A nanobody against adenain, mutation by mutation

Our target is adenain from Trichonephila clavipes, and the sequence we use may be just one domain of the protein. The site is an exposed strand, the loops at either end of it, and a neighboring helical surface.

Here is the target: MDGNQIQFILSHDPVTAPFFRGVYASDTIPILKKKSTIVVNLDASSQPGSHWLAFYHENNCIEFFDSYGYPPEYYGEGFRDFVSKFSTVSWNCIPFQSPTSNVCGAYCIYFIFKRSQGNSMYSITNTLLHCQKNDFRIFQFVKKRYGVRMIFRQ

And here is the starting nanobody: QVQLQESGGGLVQAGGSLRLSCAASGSSDPFSRMDWDRQAPGKQRELVATILRSGSAKYADSVKGRFTISRDNAKNTVYLQMNSLKPEDTAVYYCNARFINRYGIATRYWGQGTQVTVSS

Computed backbone of the complex, before any changes:
Amino acid sequence: MDGNQIQFILSHDPVTAPFFRGVYASDTIPILKKKSTIVVNLDASSQPGSHWLAFYHENNCIEFFDSYGYPPEYYGEGFRDFVSKFSTVSWNCIPFQSPTSNVCGAYCIYFIFKRSQGNSMYSITNTLLHCQKNDFRIFQFVKKRYGVRMIFRQ
Amino acid sequence: QVQLQESGGGLVQAGGSLRLSCAASGSSDPFSRMDWDRQAPGKQRELVATILRSGSAKYADSVKGRFTISRDNAKNTVYLQMNSLKPEDTAVYYCNARFINRYGIATRYWGQGTQVTVSS
């Protein structure tokens, strides 16, 4: 799943579109001042993209969702600097995605969809903790809801 | 809502000592990690000392042997004992606390900072 697909999906879903600011490279992350969501690629704008990350911002609190469960600073100084501007930073420190699967973009769409519906990060994380085969479930969610041609690779 | 309050900063002559405190309130969970960072004028913020819930501590090389981090679990408070202070230790000292809940969500909070000034 590439950045153009993610941009199209989240900009046109009536649940996510009101808050979705866009898809960004790691070196182009915008200033967030109001309730908003973004998807960020691990790579800089000069690179083809390798891993997708999701942010939710509200009231100077930033939530960082990584399907691999790493903290923001793991991905470099750009992410560390970005999150340090907020009074509170939260992130999932438990991995949900298999290291061999290709569904990180789908996880970002799922997180943003559920968060935009009003579900808390705790509720979303709790669901993922108590379900099996999350990679396939998340793949199926995106494929069924958006009709996107995707190849599931475990 | 977690709040962190630093105290104990001030003006001290080189070779002197100060004890910083960081009191955490607003959480029913104990912190998993608490750090002291410092930022001197015109420099980047740097890690000074870390204490884990277990009581295990780590120090930056520049303060090892002079600074001691400790905790009081009953007061949910962390201390930084700073001995043999040097002018180079002059900075704003910040505490930050990391909490991890049962759902695997980590949250980091920053304190407001306390000024330490070491005169020669």
């Amino acid at each position: 799943m590439d950045g153009n697909q993610i941009q199209f999906i989240l900009s046109h879903d009536p649940v996510t579109a009101p808050f979705f600011r866009g898809v960004y490279a790691s070196d182009t992350i915008p200033i967030l001042k109001k309730k908003s969501t973004i998807v960020v690629n691990l790579d800089a704008s000069s690179q083809p993209g390798s891993h997708w990350l999701a942010f939710y911002h509200e009231n100077n609190c930033i939530e960082f969702f990584d399907s691999y469960g790493y903290p923001p600073e793991y991905y470099g100084e750009g992410f560390r600097d970005f999150v340090s501007k907020f009074s509170t930073v939260s992130w999932n420190c438990i991995p949900f995605q298999s290291p061999t699967s290709n569904v990180c973009g789908a996880y970002c769409i799922y997180f943003i969809f559920k968060r935009s519906q009003g579900n808390s990060m705790y509720s979303i994380t709790n669901t993922l903790l108590h379900c099996q085969k999350n990679d396939f479930r998340i793949f199926q969610f995106v494929k069924k809801r958006y009709g996107v041609r995707m190849i599931f690779r475990q | 809502q977690v709040q962190l309050q630093e105290s104990g900063g001030g003006l001290v002559q080189a070779g002197g000592s100060l004890r910083l405190s960081c009191a955490a309130s607003g959480s029913s969970d104990p912190f998993s990690r608490m750090d002291w960072d410092r930022q001197a004028p015109g420099k980047q913020r740097e890690l000074v000392a870390t204490i884990l819930r277990s009581g295990s501590a780590k120090y930056a090389d520049s303060v090892k042997g002079r600074f001691t981090i400790s905790r009081d679990n009953a007061k949910n408070t962390v201390y930084l004992q700073m001995n043999s202070l040097k002018p180079e230790d002059t900075a704003v000292y910040y505490c930050n606390a990391r909490f991890i809940n049962r759902y695997g969500i980590a949250t980091r909070y920053w304190g407001q900072g306390t000024q330490v000034t070491v005169s020669s």

All the structures and outcomes we discuss are computed predictions, and none comes from an assay. Numbering is sequential along each chain, with no antibody scheme.

The nanobody lays its CDR3 loop along the strand, with Gly104, Ala106 and Arg108 making backbone hydrogen bonds to target Cys93, Trp91 and Val89. Its Tyr103 and Ile105 lean on the helix around target Tyr122, and its Arg98 forms a salt bridge with target Glu73. Each step mutates the best nanobody so far, which we call the reference, and is compared with it.

1. We begin with Gly104 to Asp, which is predicted to be neutral. The backbone hydrogen bond to target Cys93 survives, and the new side chain meets target Ile94 to no apparent benefit. We keep glycine.

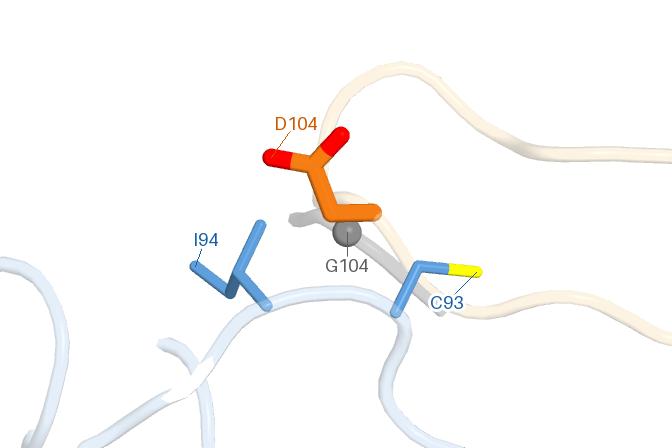
Gly104 to Asp beside target Cys93 and Ile94, with the old side chain gray, the new one orange and target residues blue. The close-ups each come from a single predicted structure, whose polar contacts are dashed; the text counts only contacts that most of the models share.

2. Ala106 to Met is predicted to strengthen binding. Methionine keeps alanine's backbone bond and packing with target Trp91 and also reaches target Cys93, while nanobody Trp110 gains contact with target Ser87. The longer nonpolar side chain probably covers the strand better. This becomes the reference.

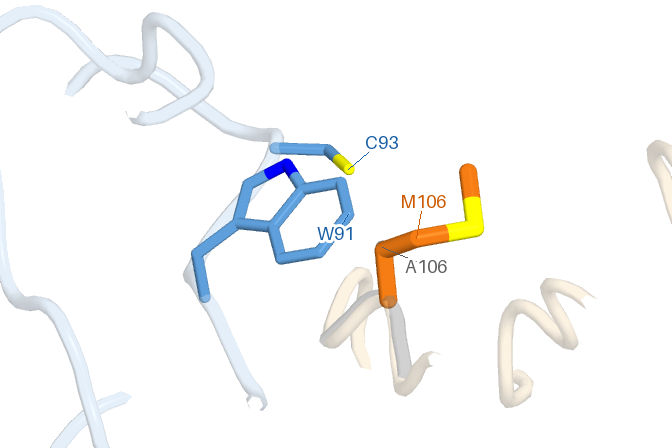
Ala106 to Met with target Trp91 and Cys93.

3. Arg108 to Ile brings a large predicted loss. Isoleucine retains the backbone bond to target Val89 and contact with target Trp91, but gives up arginine's packing against that valine and its hydrogen bond to the target Phe86 backbone. Nanobody Arg98 also loses its salt bridge and packing. In this background, nothing seems to compensate, so arginine stays.

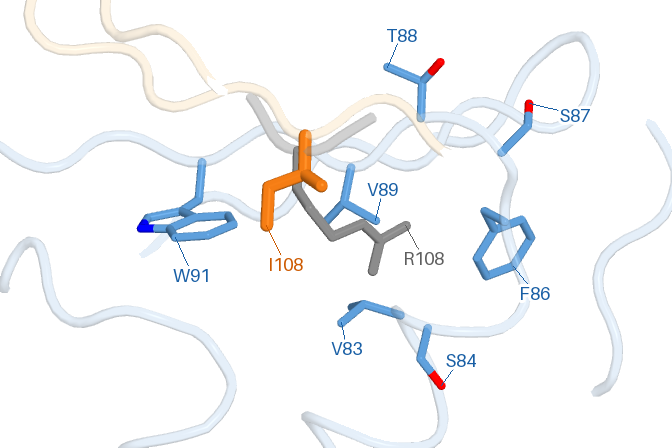
Arg108 to Ile near target Phe86, Val89 and Trp91.

4. Arg102 to Asp with Thr107 to Ile is expected to hurt badly. In the reference, Arg102 has no steady partner and Thr107 hydrogen-bonds to target Ser90. The variant cannot be placed reliably on the target, so we have no new contacts to explain the loss, and we drop it.

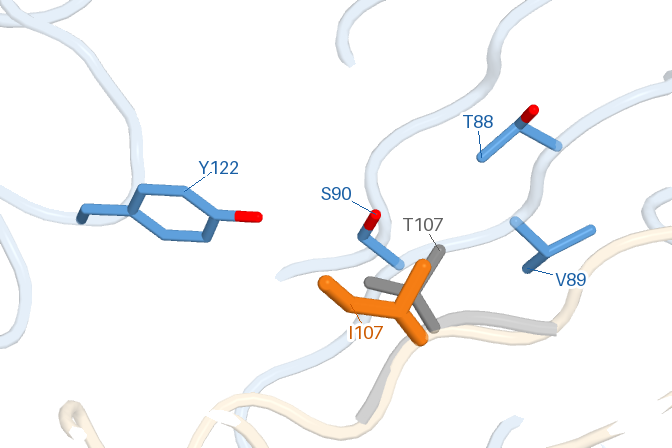
Thr107 to Ile near target Thr88, Val89 and Ser90.

5. Now take Ala57 to Ile, Tyr103 to Val, Thr107 to Ile and Arg108 to Ile. Together they are predicted to be neutral, and the reference stands. Position 57, in CDR2, stays off the interface. Valine adds contact with target Thr125, while hydrogen bonds to target Tyr122, Ser90 and Phe86 disappear, as does the Arg98 salt bridge. Something in this combination apparently offsets the cost of Ile108.

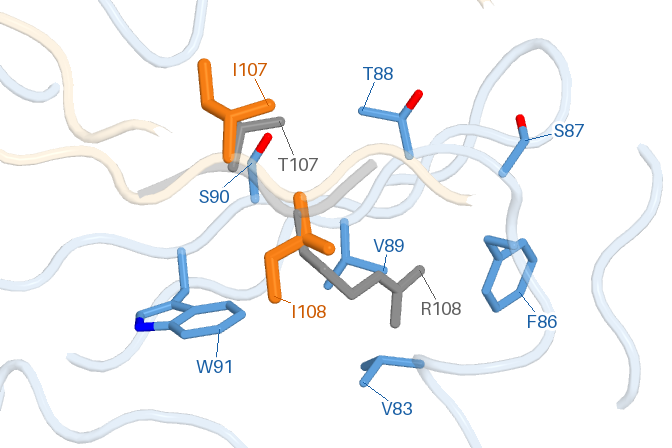
Arg108 to Ile and Thr107 to Ile along target Phe86 through Trp91.

6. Tyr109 to Asp is predicted to destabilize the complex severely. Tyrosine rests against target Thr88, and with aspartate no dependable binding arrangement emerges. A short, charged side chain is plausibly a poor substitute for the ring's packing surface. We keep tyrosine.

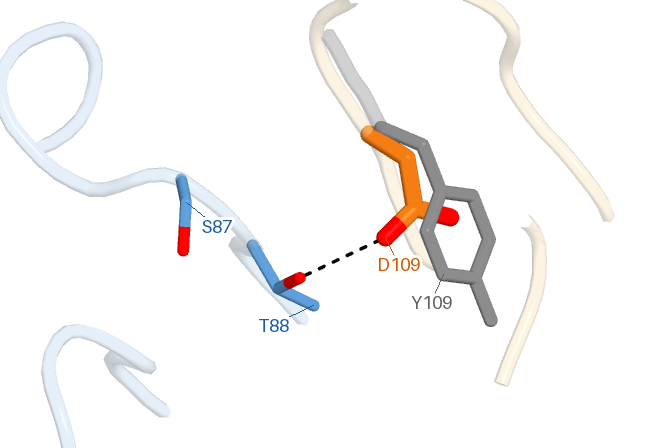
Tyr109 to Asp beside target Ser87 and Thr88.

7. Tyr103 to Trp, Met106 to Leu, Thr107 to Ile and Arg108 to Phe are together predicted to be strongly deleterious. The original residues engage both the target's helix and its strand. The new rings may be hard to accommodate, but the variant's placement is too uncertain to tell. None is carried forward.

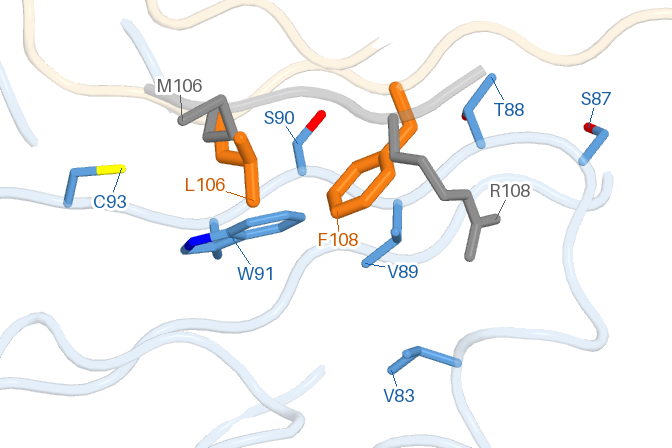
Arg108 to Phe and Met106 to Leu, laid onto the reference's pose, near target Val89, Trp91 and Cys93.

8. Ser28 to Asn with Tyr103 to Val gives a predicted gain. Position 28, in CDR1, has no steady contact either way. Valine loses tyrosine's hydrogen bond to target Tyr122 but extends its packing from target Tyr122 and Asn126 to Thr125 and Leu129. Nanobody Asn101 and Ile105 gain helix contacts too, suggesting that a compact side chain lets the loop settle closer. Both mutations enter the reference.

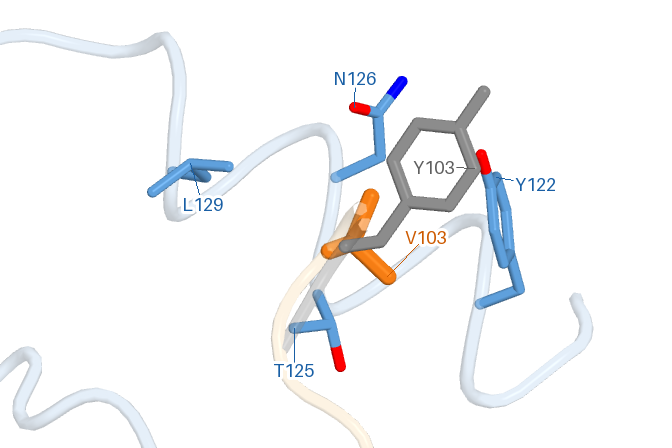
Tyr103 to Val with target Tyr122, Thr125, Asn126 and Leu129.

9. Thr107 to Ile, on its own, is predicted to weaken binding. Threonine hydrogen-bonds to target Ser90, whereas isoleucine, having no hydroxyl, only grazes the strand. Nanobody Arg108 and Trp110 also lose hydrogen bonds to the target backbone at Phe86 and Ser84. These losses probably account for the cost here, and threonine stays.

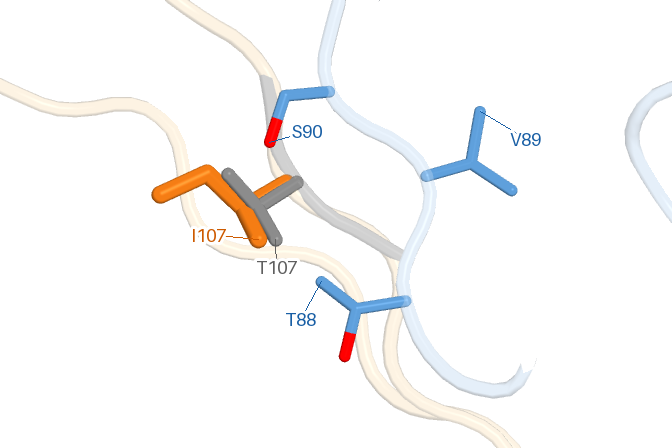
Thr107 to Ile beside target Thr88, Val89 and Ser90.

10. Next come Arg98 to Leu, Asn101 to Phe, Gly104 to Leu and Met106 to Val, a set that is expected to hurt. Phe101 and Val106 keep their predecessors' partners, but the salt bridge to target Glu73 goes. Leu104 reaches target Ile94 and Phe96, and also target Tyr122, Thr125 and Asn126, which nanobody Val103 now loses. Leucine may be displacing a useful neighbor. The reference holds.

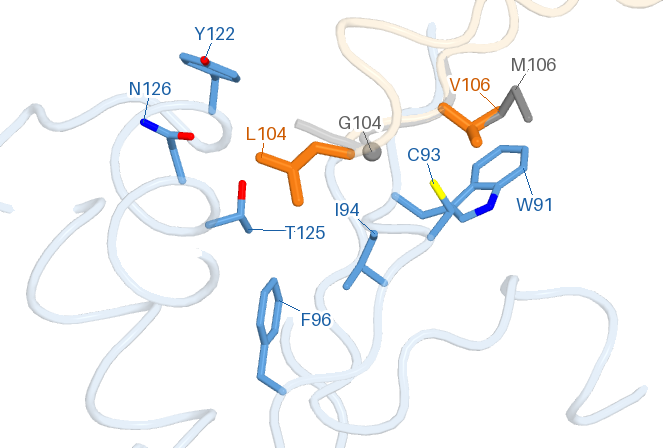
Gly104 to Leu and Met106 to Val among target Trp91, Cys93, Ile94, Phe96 and Tyr122.

11. Phe99 to Arg, Arg102 to Asp, Thr107 to Ile and Arg108 to Ile leave predicted binding about unchanged, so we keep the reference. Position 99 makes no steady contact. Where Arg102 only brushes target Tyr122, aspartate packs against it and forms a hydrogen bond. That may help balance the polar contacts lost at nanobody positions 98, 107 and 108. Notice that this set contains the mutations of steps 3 and 4, so their effects do not simply add.

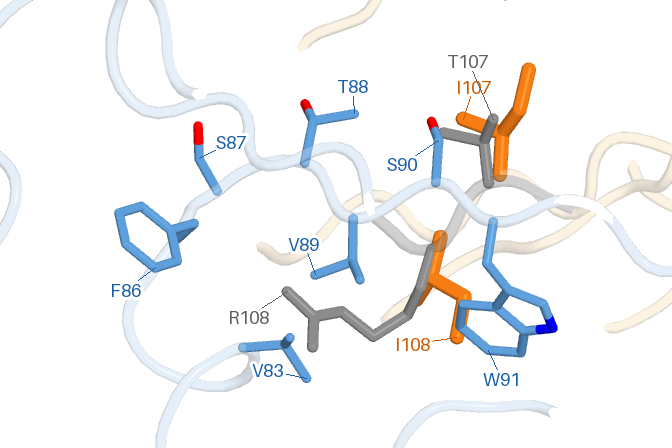
Arg108 to Ile and Thr107 to Ile near target Phe86, Val89, Ser90 and Trp91.

12. With Ile100 to Val, Gly104 to Lys, Ile105 to Phe and Thr107 to Val, we get a large predicted loss. In the reference, these positions engage target Cys93, Ser90 and the helix at Met121, Tyr122 and Thr125. Crowding is conceivable, but without a trustworthy model of the complex we cannot assign a cause. We discard the set.

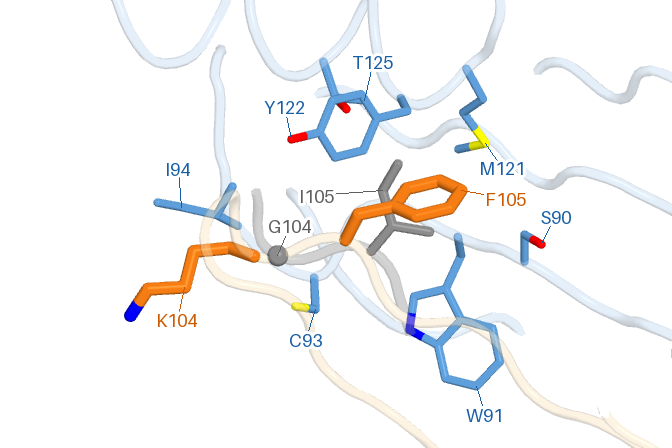
Ile105 to Phe and Gly104 to Lys near target Cys93, Ile94, Met121 and Tyr122.

13. Gly104 to Asn with Tyr109 to Phe is predicted to be deleterious. Local contacts don't explain it: asparagine keeps the backbone bond and adds target Ile94, and phenylalanine still meets target Thr88. Elsewhere, nanobody Arg98 loses target Glu73 and Trp91, and nanobody Arg108 its bond to target Phe86, perhaps because the loop shifts. Neither mutation is kept.

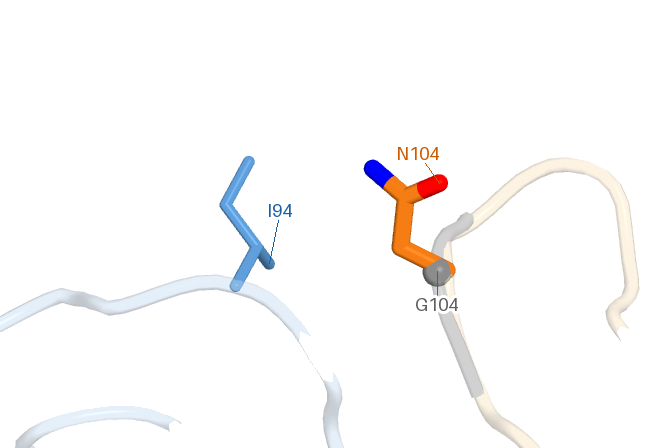
Gly104 to Asn beside target Ile94.

14. Arg98 to Asn, Arg102 to Gly, Ile105 to Phe and Arg108 to Phe are predicted to weaken binding greatly. They remove the side chains that bond to target Glu73 and Phe86, and put a ring where isoleucine fits against the helix. The resulting complex is too uncertain to separate these effects, and the reference remains.

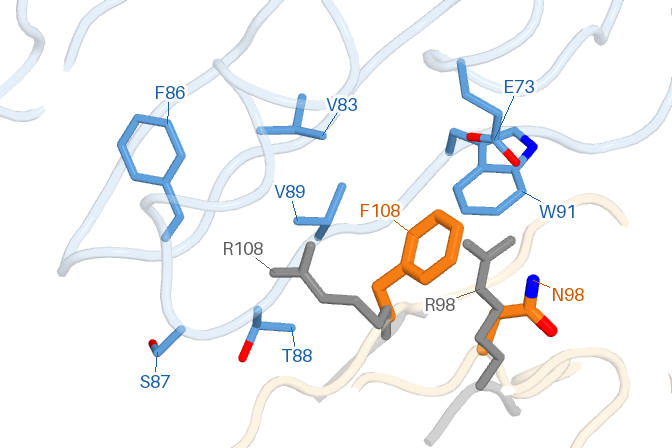
Arg108 to Phe and Arg98 to Asn with target Glu73, Phe86, Val89 and Trp91.

15. Thr107 to His with Tyr109 to Thr is predicted to destabilize the complex. Histidine still hydrogen-bonds to target Ser90, and Thr109 trades packing against target Thr88 for a hydrogen bond. However, the nanobody's bonds to the target Phe86 and Ser84 backbones vanish, and the trade apparently falls short. We keep neither.

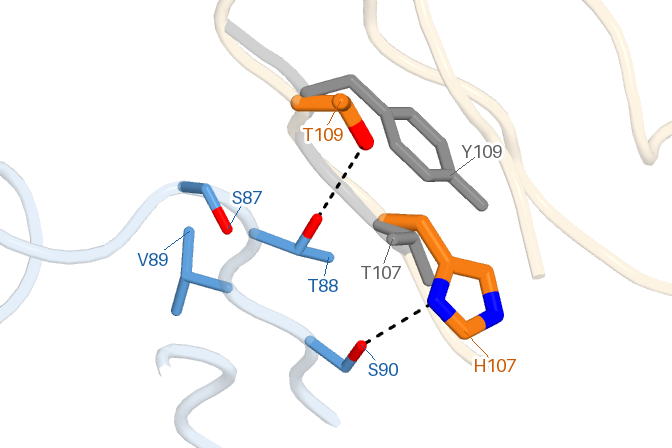
Thr107 to His and Tyr109 to Thr along target Ser87 through Ser90.

16. Arg98 to Pro with Tyr109 to Val is expected to hurt a great deal. Proline loses arginine's contacts with target Glu73 and Trp91, and valine scarcely reaches target Thr88, where tyrosine rests. Nanobody Arg108 and Trp110 lose hydrogen bonds as well, suggesting that this end of the interface loosens. The reference is unchanged.

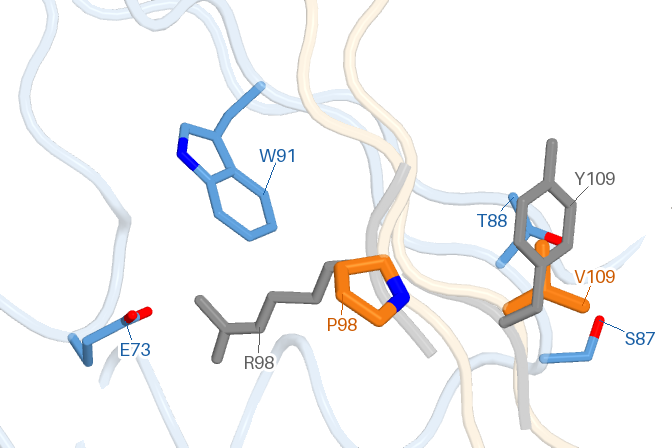
Tyr109 to Val and Arg98 to Pro with target Glu73, Ser87, Thr88 and Trp91.

17. For Ile105 to Thr with Thr107 to Leu, the predicted loss is large. The pair shrinks the nonpolar surface facing target Met121 and Tyr122 and removes the hydroxyl facing target Ser90. Either could matter, but the variant has no reliable placement. We set it aside.

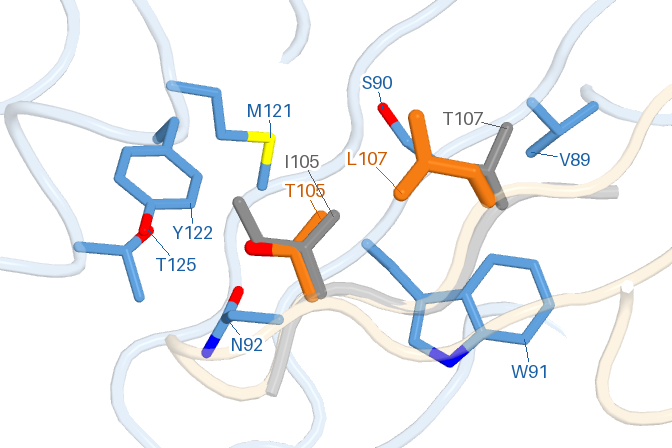
Ile105 to Thr and Thr107 to Leu near target Ser90, Met121, Tyr122 and Thr125.

18. Asp29 to Ile, Ile100 to Leu, Thr107 to Ile and Arg108 to Leu are together predicted to be beneficial. Position 29 has no steady contact, and Leu100 meets target Cys93 as isoleucine does. Leu108 keeps the backbone bond to target Val89 and packing with target Trp91, but arginine's other hydrogen bonds go, and Ile107 loses the bond to target Ser90. The contacts don't explain this gain. All four mutations enter the reference.

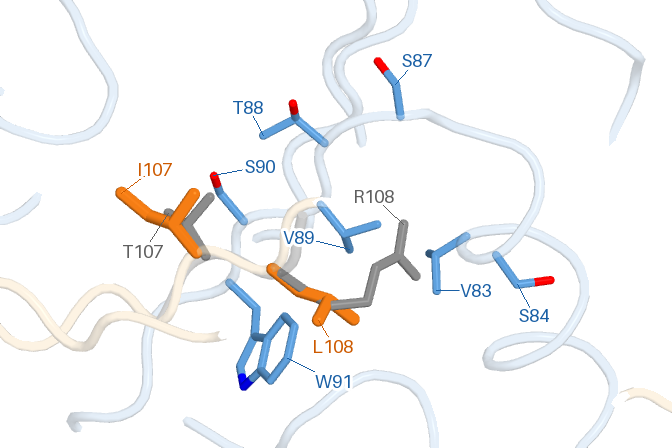
Arg108 to Leu and Thr107 to Ile near target Val89, Ser90 and Trp91.

That design is our best, predicted to bind far better than the start. It carries Asn28, Ile29, Leu100, Val103, Met106, Ile107 and Leu108.

Here is its sequence: QVQLQESGGGLVQAGGSLRLSCAASGSNIPFSRMDWDRQAPGKQRELVATILRSGSAKYADSVKGRFTISRDNAKNTVYLQMNSLKPEDTAVYYCNARFLNRVGIMILYWGQGTQVTVSS

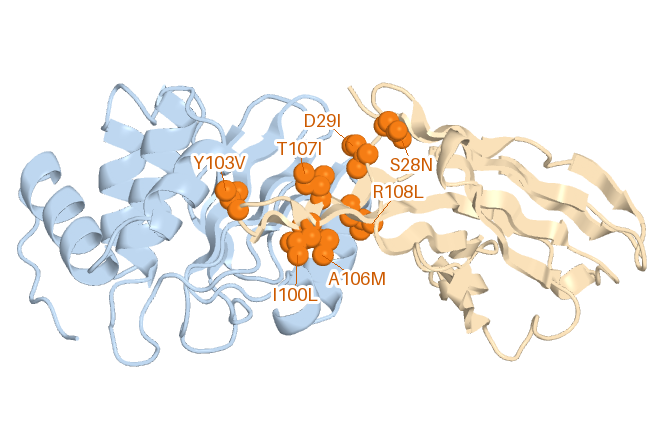
The whole final complex, with the target pale blue, the nanobody pale orange and side chains that differ from the start as orange spheres.

So what does this target want? The predictions favor a CDR3 that pairs its backbone with the strand, through nanobody positions 104, 106 and 108, extended by framework Trp110 at target Ser87. Around that pairing they favor nonpolar side chains: Met106 over target Trp91, Leu100 at target Cys93, and compact Val103 with Ile105 against the helix. Of the gains, only that of Met106 is isolated. They also favor keeping Gly104 and keeping Tyr109 against target Thr88.

Nanobody positions 107 and 108 are best considered together. Isoleucine at either alone is predicted to hurt, yet aliphatic residues at both, alongside other mutations, are predicted to be neutral or beneficial. The predictions argue against aspartate at 109 and, less directly because these come in combinations, against replacing Ile105 or Arg98 or putting phenylalanine at 108.